# Editing an antibody Fv against Streptomyces YlmC

The target is the Streptomyces sporulation protein YlmC, of the PRC-barrel domain family, and this sequence may be one domain of it: METTPVGTIAVGTLVIDTAGRRIGRFEDSLGGRCFLRPLGGGREWTVDPDHVRQATEAEILAAKVAAANARSTGAVR

The starting binder is an antibody Fv: VH: QVQLVQSGAEVRKPGASVTVSCKTSGYTFTDYFTVWVRQAPGQGLEWMGVISPDDGFTYFAQKFKGRVTLTRDTSTSTVFMELSSLRSDDTAIYYCARQSRYRLGGTLILLIDFWGQGTLVTVSS VL: DIVMTQSPLSLPVTPGEAASISCRSSQSVLRGKGINFLDWYLQKPGQSPQLLIYLASNRYTGVPHRFSGSGSGTEFTLKISRVEAEDVGVYYCMQNYSPITFGQGTKVEIK

Predicted complex (target, then binder):
């Protein structure tokens, strides 16, 4: 399946860190590693290319909903 | 002043393990990768792997996967390299080095700029 | 892996003469904005490696101007315009476009 070659992922594409089970924005690859950024910004983290895939539409939607909910409930649960 | 100070020389028999420490100072430990490179007597440099000290992410040269473990202790700004199942051809000087990350015109740059003094590991029967 | 091949492997020089070291990569290390992920290191006798040139042509802080780097893609050259006694050691090219690999080293020595 499901390893998309890192060289085919465009910068800015939403991807899944499958080892950390975490969505991020693909920023770059260099030195054999992928550099991902949190959707809300902040410090990039590094992922083995074998643990990176494009996020599905469902995963993107879920991440957008989670971000919207955090903004609307950040001060209140 | 940036400094990486490594633990002292080690002697081991084949089949054993060894741990080399790399204590850093003069910079914010969690902002920089630490790479490990070795050099067999009279030979060239060979990259082994890298650790991100903030989250512990590690990535290794294929040759060393399964035998090398990199860990860190952020409270002491120290990285540890363990090499297991030692063979005589693992006899080498082992270096830690700092790898900076920055952007030049939007392009990611990784740069190895400061090195530890090296640790001789001798594996003999 | 990207294989880095240096030539010559041994370079005896007379002080004051120029020296030139070649490095070839098995694949391009050029990224699209004209940036070559190729660095040069010097290891003086008994010392750790030290960075000389980064991104093919940029001198690292404190490196004398007699050192210059050039090249792009797969072919790179380090030049020392006038070799001094302190320049003795082994010179390595290194790429980090992909997982790091080094050239075999070029031993520069006074003849």
């Amino acid at each position: 399946m499901e390893t998309t070659p890192v060289g085919t992922i465009a910068v800015g594409t939403l991807v899944i860190d499958t080892a950390g089970r975490r969505i991020g924005r693909f920023e770059d690859s260099l030195g054999g590693r992928c550099f991902l950024r949190p959707l809300g910004g902040g410090r990039e983290w590094t992922v083995d290319p074998d643990h990176v895939r494009q996020a599905t539409e469902a995963e993107i939607l879920a991440a957008k909903v989670a971000a919207a909910n955090a903004r609307s409930t950040g001060a209140v649960r | 002043q940036v400094q990486l100070v490594q633990s002292g020389a080690e002697v081991r028999k084949p089949g054993a393990s060894v741990t080399v420490s790399c204590k850093t100072s003069g910079y914010t430990f969690t902002d920089y990768f630490t790479v490990w490179v070795r050099q067999a007597p009279g030979q060239g440099l060979e990259w082994m792997g890298v650790i991100s000290p903030d989250d512990g992410f590690t990535y290794f040269a294929q040759k060393f996967k399964g035998r090398v473990t990199l860990t860190r202790d952020t409270s002491t700004s120290t990285v540890f390299m363990e090499l297991s199942s030692l063979r005589s051809d693992d006899t080498a000087i082992y270096y830690c080095a700092r790898q900076s990350r920055y952007r030049l015109g939007g392009t990611l740059i990784l740069l190895i700029d400061f090195w530890g003094q090296g640790t001789l590991v001798t594996v003999s029967s | 892996d990207i294989v880095m091949t240096q030539s010559p492997l041994s370079l005896p020089v007379t002080p004051g003469e120029a020296a030139s070291i070649s490095c070839r990569s098995s694949q391009s290390v050029l990224r699209g904005k004209g940036i070559n992920f190729l660095d040069w290191y010097l290891q003086k006798p008994g010392q750790s490696p030290q960075l000389l040139i980064y991104l093919a042509s940029n001198r690292y802080t404190g490196v004398p101007h007699r050192f210059s780097g050039s090249g792009s893609g797969t072919e790179f050259t380090l030049k020392i315009s006038r070799v001094e006694a302190e320049d003795v050691g082994v010179y390595y090219c290194m790429q980090n476009y992909s997982p790091i690999t080094f050239g075999q080293g070029t031993k520069v020595e006074i003849k």

The site consists of strands and their adjoining loops. It offers hydrophobic side chains at L30 and F35, backbone at G31 and G32, and charged groups including D28, R33, R43, E44 and D48. Target residues have no prefix, while H: and L: mark the binder's heavy and light chains, each numbered sequentially.

Every structure and every effect on binding described here is computed, not measured. Each design is compared with the parent sequence, meaning the best one so far.

## Design 1: H:L108N and L:F37K

Asparagine replaces H:L108, which lies against D28, L30 and F35, and lysine replaces L:F37, which also touches L30. Predicted affinity falls sharply, and neither edit is kept. The variant has no reliable modelled pose. Placing polar groups beside L30 probably costs hydrophobic contact, although the two effects cannot be separated.

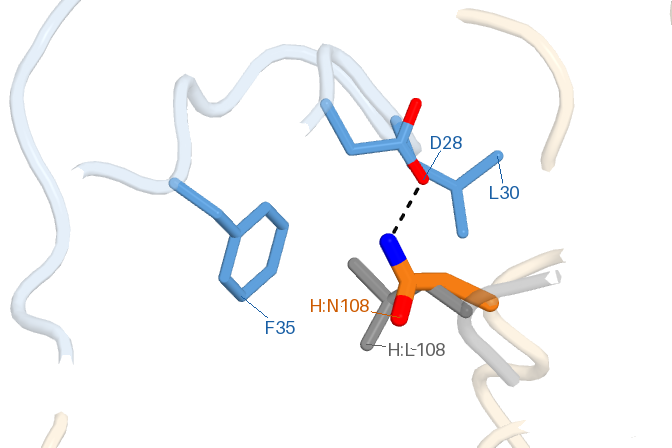
H:L108N is shown with D28, L30 and F35, with the old side chain in gray, the new one in orange and target residues in blue. Only one of the repeated predictions is pictured each time, with dashes for its possible hydrogen bonds; only those that persist from model to model count as bonds in the text.

## Design 2: H:F57R

H:F57, in CDR-H2, rests against R33, T46, V47 and D48. Changing it to arginine leaves predicted affinity about the same, so the parent sequence stands. The arginine forms a salt bridge with D17 and a hydrogen bond to the T46 backbone. These gains may offset the loss of the ring's packing, the H:Y59 hydrogen bond to G32 and the H:R101 contact with F35.

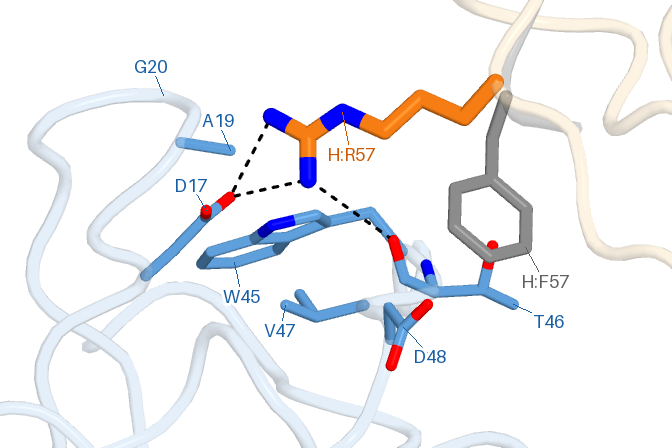
H:F57R is shown with target residues including D17, T46, V47 and D48.

## Design 3: H:Q99L and L:R31Y

Leucine replaces H:Q99, a hydrogen-bond partner of R33. Tyrosine replaces L:R31, which pairs with D28 and bonds to the S29 backbone. Together they are predicted to destabilize the complex greatly, and both are dropped. No dependable structure emerges, but the loss of either polar anchor, or both, is a plausible cause.

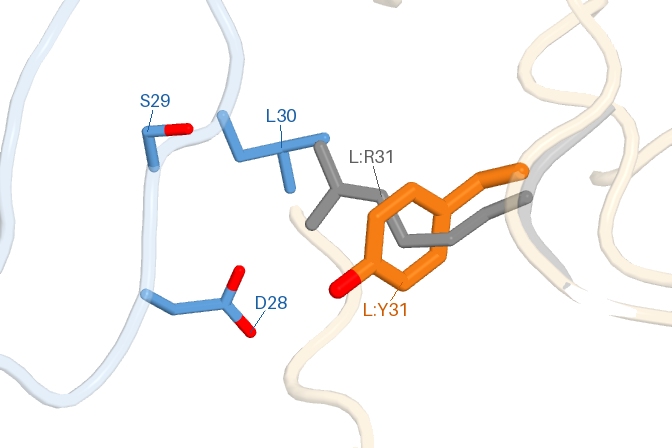
L:R31Y is laid onto the parent sequence's pose beside D28, S29 and L30.

## Design 4: H:S52T

This edit adds a methyl group to H:S52, a CDR-H2 residue that only grazes T46. The predicted effect is negative, and serine stays. The binder's placement becomes uncertain. A branched side chain may fit poorly here, but so faint a contact does not explain the result.

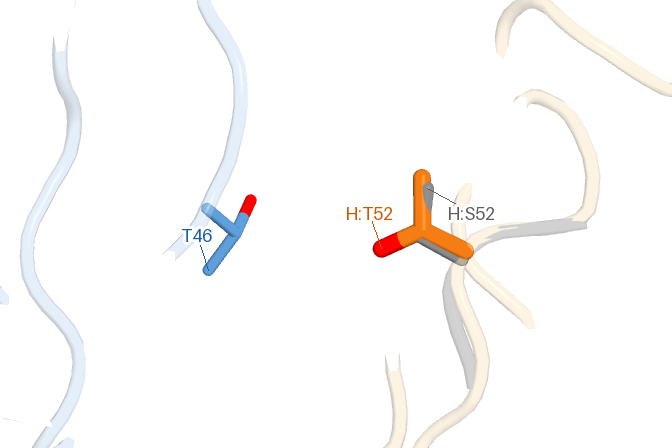
H:S52T is shown beside T46.

## Design 5: H:R101K

Lysine replaces H:R101, which reaches from CDR-H3 to F35 and sits near the like charge of R43. The design comes out roughly level in the prediction and is not adopted. Lysine keeps the F35 contact and forms a salt bridge with E44, suggesting that either long, positive side chain can serve in this setting.

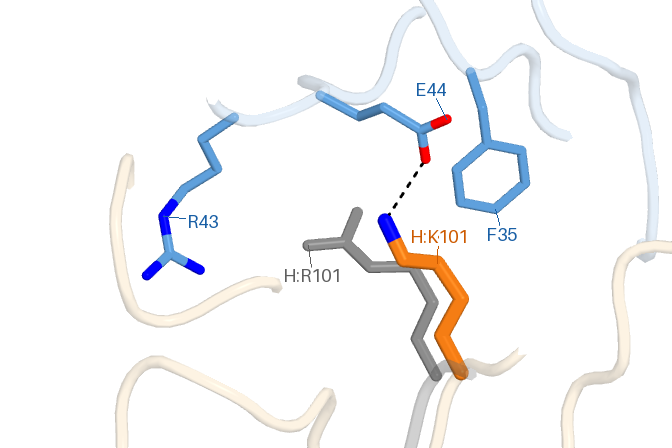
H:R101K is shown with F35, R43 and E44.

## Design 6: L:P99G

L:P99, in CDR-L3, sits against G32. Substituting glycine is expected to reduce affinity greatly, so proline remains. The new contacts cannot be assigned with confidence. Glycine removes the ring and frees the backbone, which may unsettle the nearby backbone hydrogen bonds from L:N96 and L:Y97 to G31.

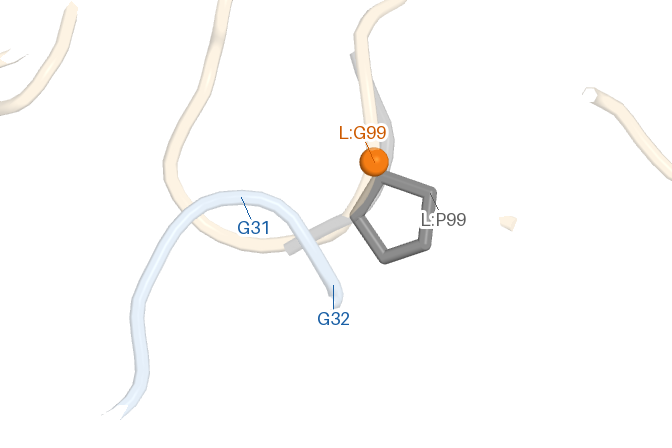
L:P99G is shown with G31 and G32.

## Design 7: H:D31Q and H:Q99Y

Glutamine replaces H:D31, the CDR-H1 salt-bridge partner of R43, while tyrosine replaces H:Q99, which bonds to R33. This design comes out far behind in the prediction and is discarded. Its pose is unresolved. Lost charge pairing at R43 or crowding at R33 could each be responsible.

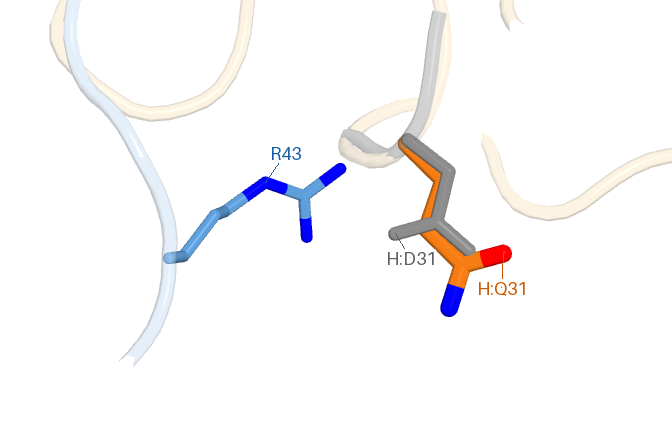
H:D31Q is laid onto the parent sequence's pose beside R43.

## Design 8: H:F33D

Aspartate takes the place of H:F33, whose ring meets F35. Predicted affinity falls steeply, and the parent sequence is retained. Although there is no trustworthy pose to inspect, a small charged group probably cannot replace aromatic packing, and burying it would carry a desolvation cost.

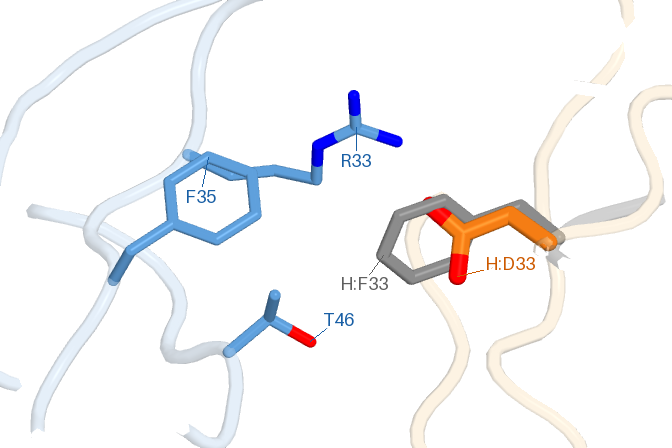
H:F33D is shown with R33, F35 and T46.

## Design 9: H:F57Y

A hydroxyl is added to the H:F57 ring, which contacts R33 and T46 through D48. The edit is predicted to destabilize the complex and is set aside. No clear binding geometry is obtained. Since arginine is tolerated here, polarity alone is an unlikely cause. The rigid ring may instead hold its hydroxyl in an awkward place.

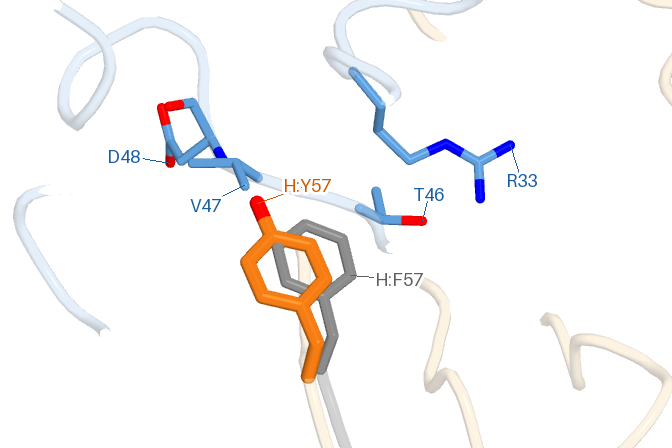
H:F57Y is shown with R33, T46, V47 and D48.

## Design 10: L:F37M

Methionine replaces L:F37, the CDR-L1 residue lying against L30. Predicted affinity rises, and the edit enters the parent sequence. Methionine preserves the L30 contact, and L:R31 now touches L30 too. A flexible hydrophobic chain may let the loop settle around the leucine better than a ring does.

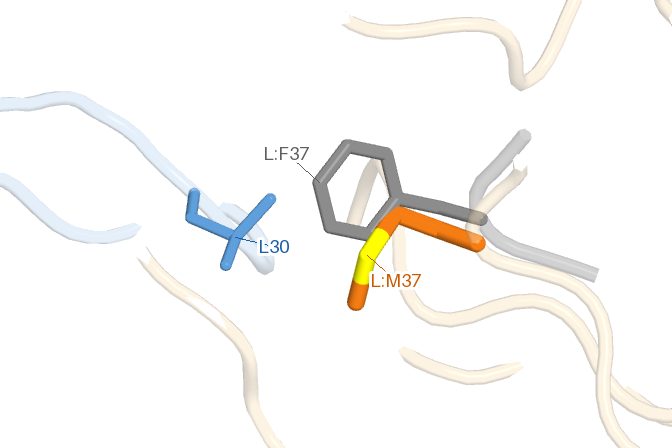
L:F37M is shown beside L30.

## Design 11: H:V50N

H:V50, in CDR-H2, presses against R33 and is changed to asparagine. The predicted effect is strongly negative, so valine is kept. The complex cannot be modelled reliably. Valine may support the nonpolar stem of the arginine, where an amide could be left without hydrogen-bond partners.

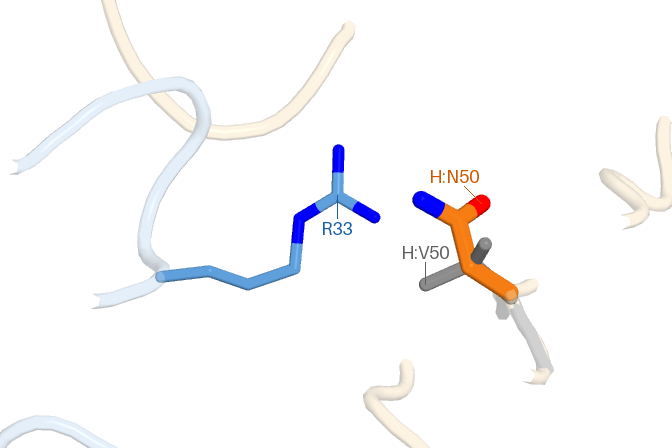
H:V50N is shown beside R33.

## Design 12: H:S52D and H:Q99E

Acidic residues replace H:S52, which brushes T46, and H:Q99, which hydrogen-bonds to R33. The pair is expected to enhance affinity, and both edits are carried forward. H:E99 forms a salt bridge with R33, while H:D52 still scarcely reaches T46. Elsewhere, H:D54 gains packing against R43 and L:P99 loses a contact with G31. The new salt bridge is an appealing explanation, because glutamate adds a complementary charge while keeping glutamine's shape. Neither edit is tested alone, however, so the credit cannot be assigned.

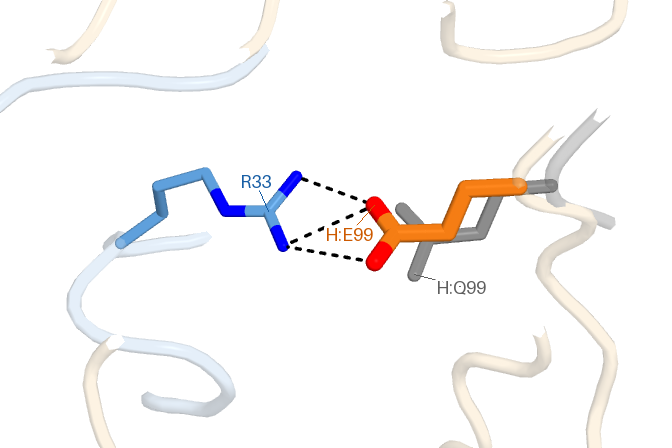
H:Q99E is shown beside R33.

## Design 13: H:Y59T

Threonine replaces H:Y59, which bonds to the G32 backbone and contacts G32, R33 and D48. Predicted affinity is essentially unchanged, and tyrosine stays. The smaller residue still touches R33 and makes a hydrogen bond to D48, which may compensate for the lost contacts.

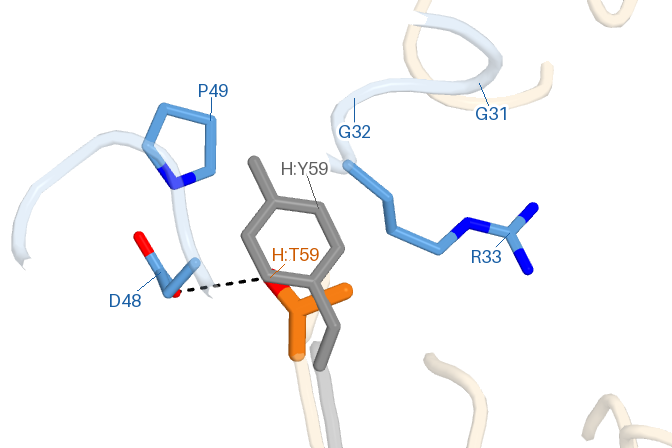
H:Y59T is shown with G31, G32, R33, D48 and P49.

## Design 14: H:L108P

Proline replaces H:L108, the CDR-H3 residue spanning D28, L30 and F35. The design comes out ahead in the prediction and becomes the parent sequence. Proline touches only D28, but its neighbors rearrange. H:R101 now lies against D28, forms salt bridges with D28 and E44, and is no longer close to R43. Meanwhile, H:R103 loses its bridge to E44 and H:L110 leaves F35. Proline may favor a loop shape whose better charge pairing outweighs the lost hydrophobic contact.

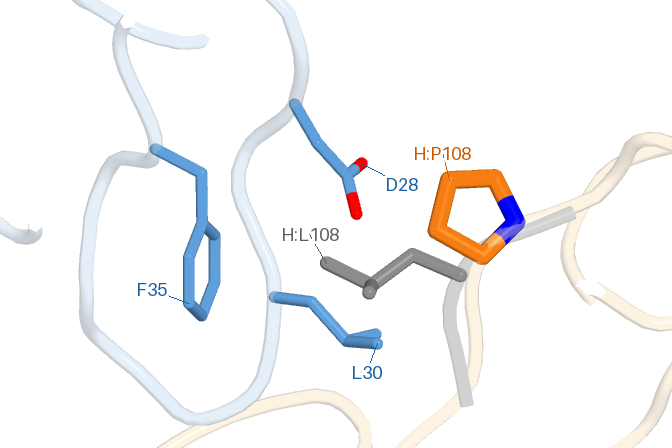
H:L108P is shown with D28, L30 and F35.

## Design 15: L:R31L

Leucine replaces L:R31, which pairs with D28 and rests on L30. The edit is expected to reduce affinity and is not kept. Leucine retains the L30 contact but cannot form the salt bridge. H:R101 also loses its hold on D28, and H:Y59 its hydrogen bond to G32. New contacts, from H:R103 to D28 and E44 and from H:F33 to T46, apparently fail to compensate. The arginine's charge therefore seems to matter in addition to its packing.

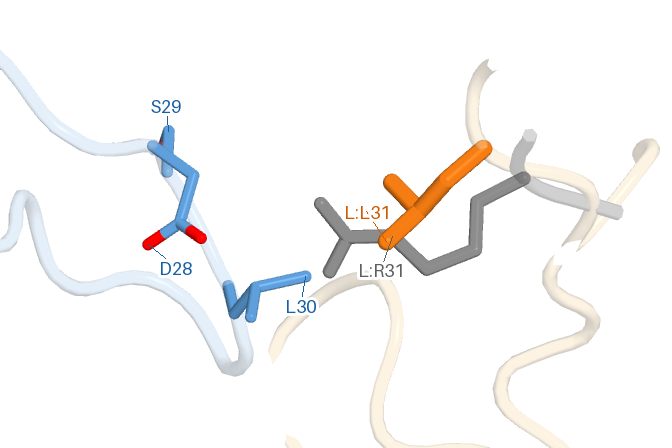
L:R31L is shown with D28, S29 and L30.

## The combined edits: H:S52D, H:Q99E, H:L108P and L:F37M

Design 14 is the best overall, with predicted affinity far above that of the starting binder: VH: QVQLVQSGAEVRKPGASVTVSCKTSGYTFTDYFTVWVRQAPGQGLEWMGVIDPDDGFTYFAQKFKGRVTLTRDTSTSTVFMELSSLRSDDTAIYYCARESRYRLGGTPILLIDFWGQGTLVTVSS VL: DIVMTQSPLSLPVTPGEAASISCRSSQSVLRGKGINMLDWYLQKPGQSPQLLIYLASNRYTGVPHRFSGSGSGTEFTLKISRVEAEDVGVYYCMQNYSPITFGQGTKVEIK

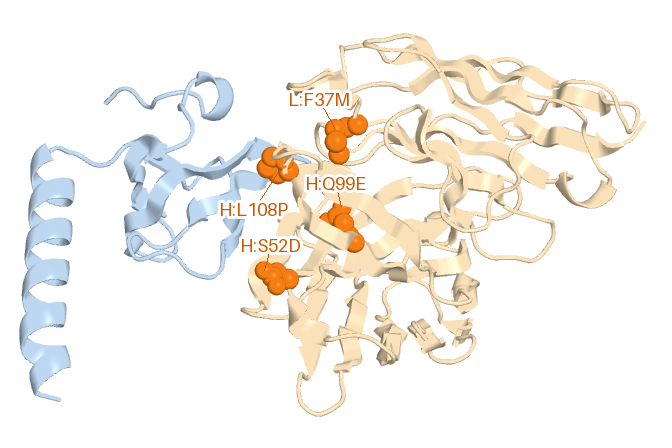
The whole final complex is shown with the target in pale blue, the binder in pale orange and the side chains that differ from the start as orange spheres.

## What the target wants from a binder

The predictions favor complementary charges around a small hydrophobic patch. Acidic H:D31 and H:D54 meet R43, and H:E99, introduced together with H:D52, meets R33. Positive L:R31 and H:R101 engage D28, with H:R101 also reaching E44, an arrangement that proline at H:108 appears to support.

For packing, they favor an aromatic ring at H:33 against F35, a small nonpolar residue at H:50 against R33, and methionine at L:37 alongside H:L110 against L30. Proline at L:99 suits the glycine loop, where L:N96 and L:Y97 bond to G31 through their backbones. H:57 tolerates arginine and H:59 threonine, each with new polar contacts but no predicted gain.

The predictions argue against aspartate at H:33, asparagine at H:50, glycine at L:99 and removal of the charge at L:31. Paired edits also cast doubt on leucine or tyrosine at H:99, glutamine at H:31 and polar replacements at H:108 and L:37. Even H:S52T and H:F57Y lower predicted affinity, so close chemical resemblance does not ensure a fit at this site.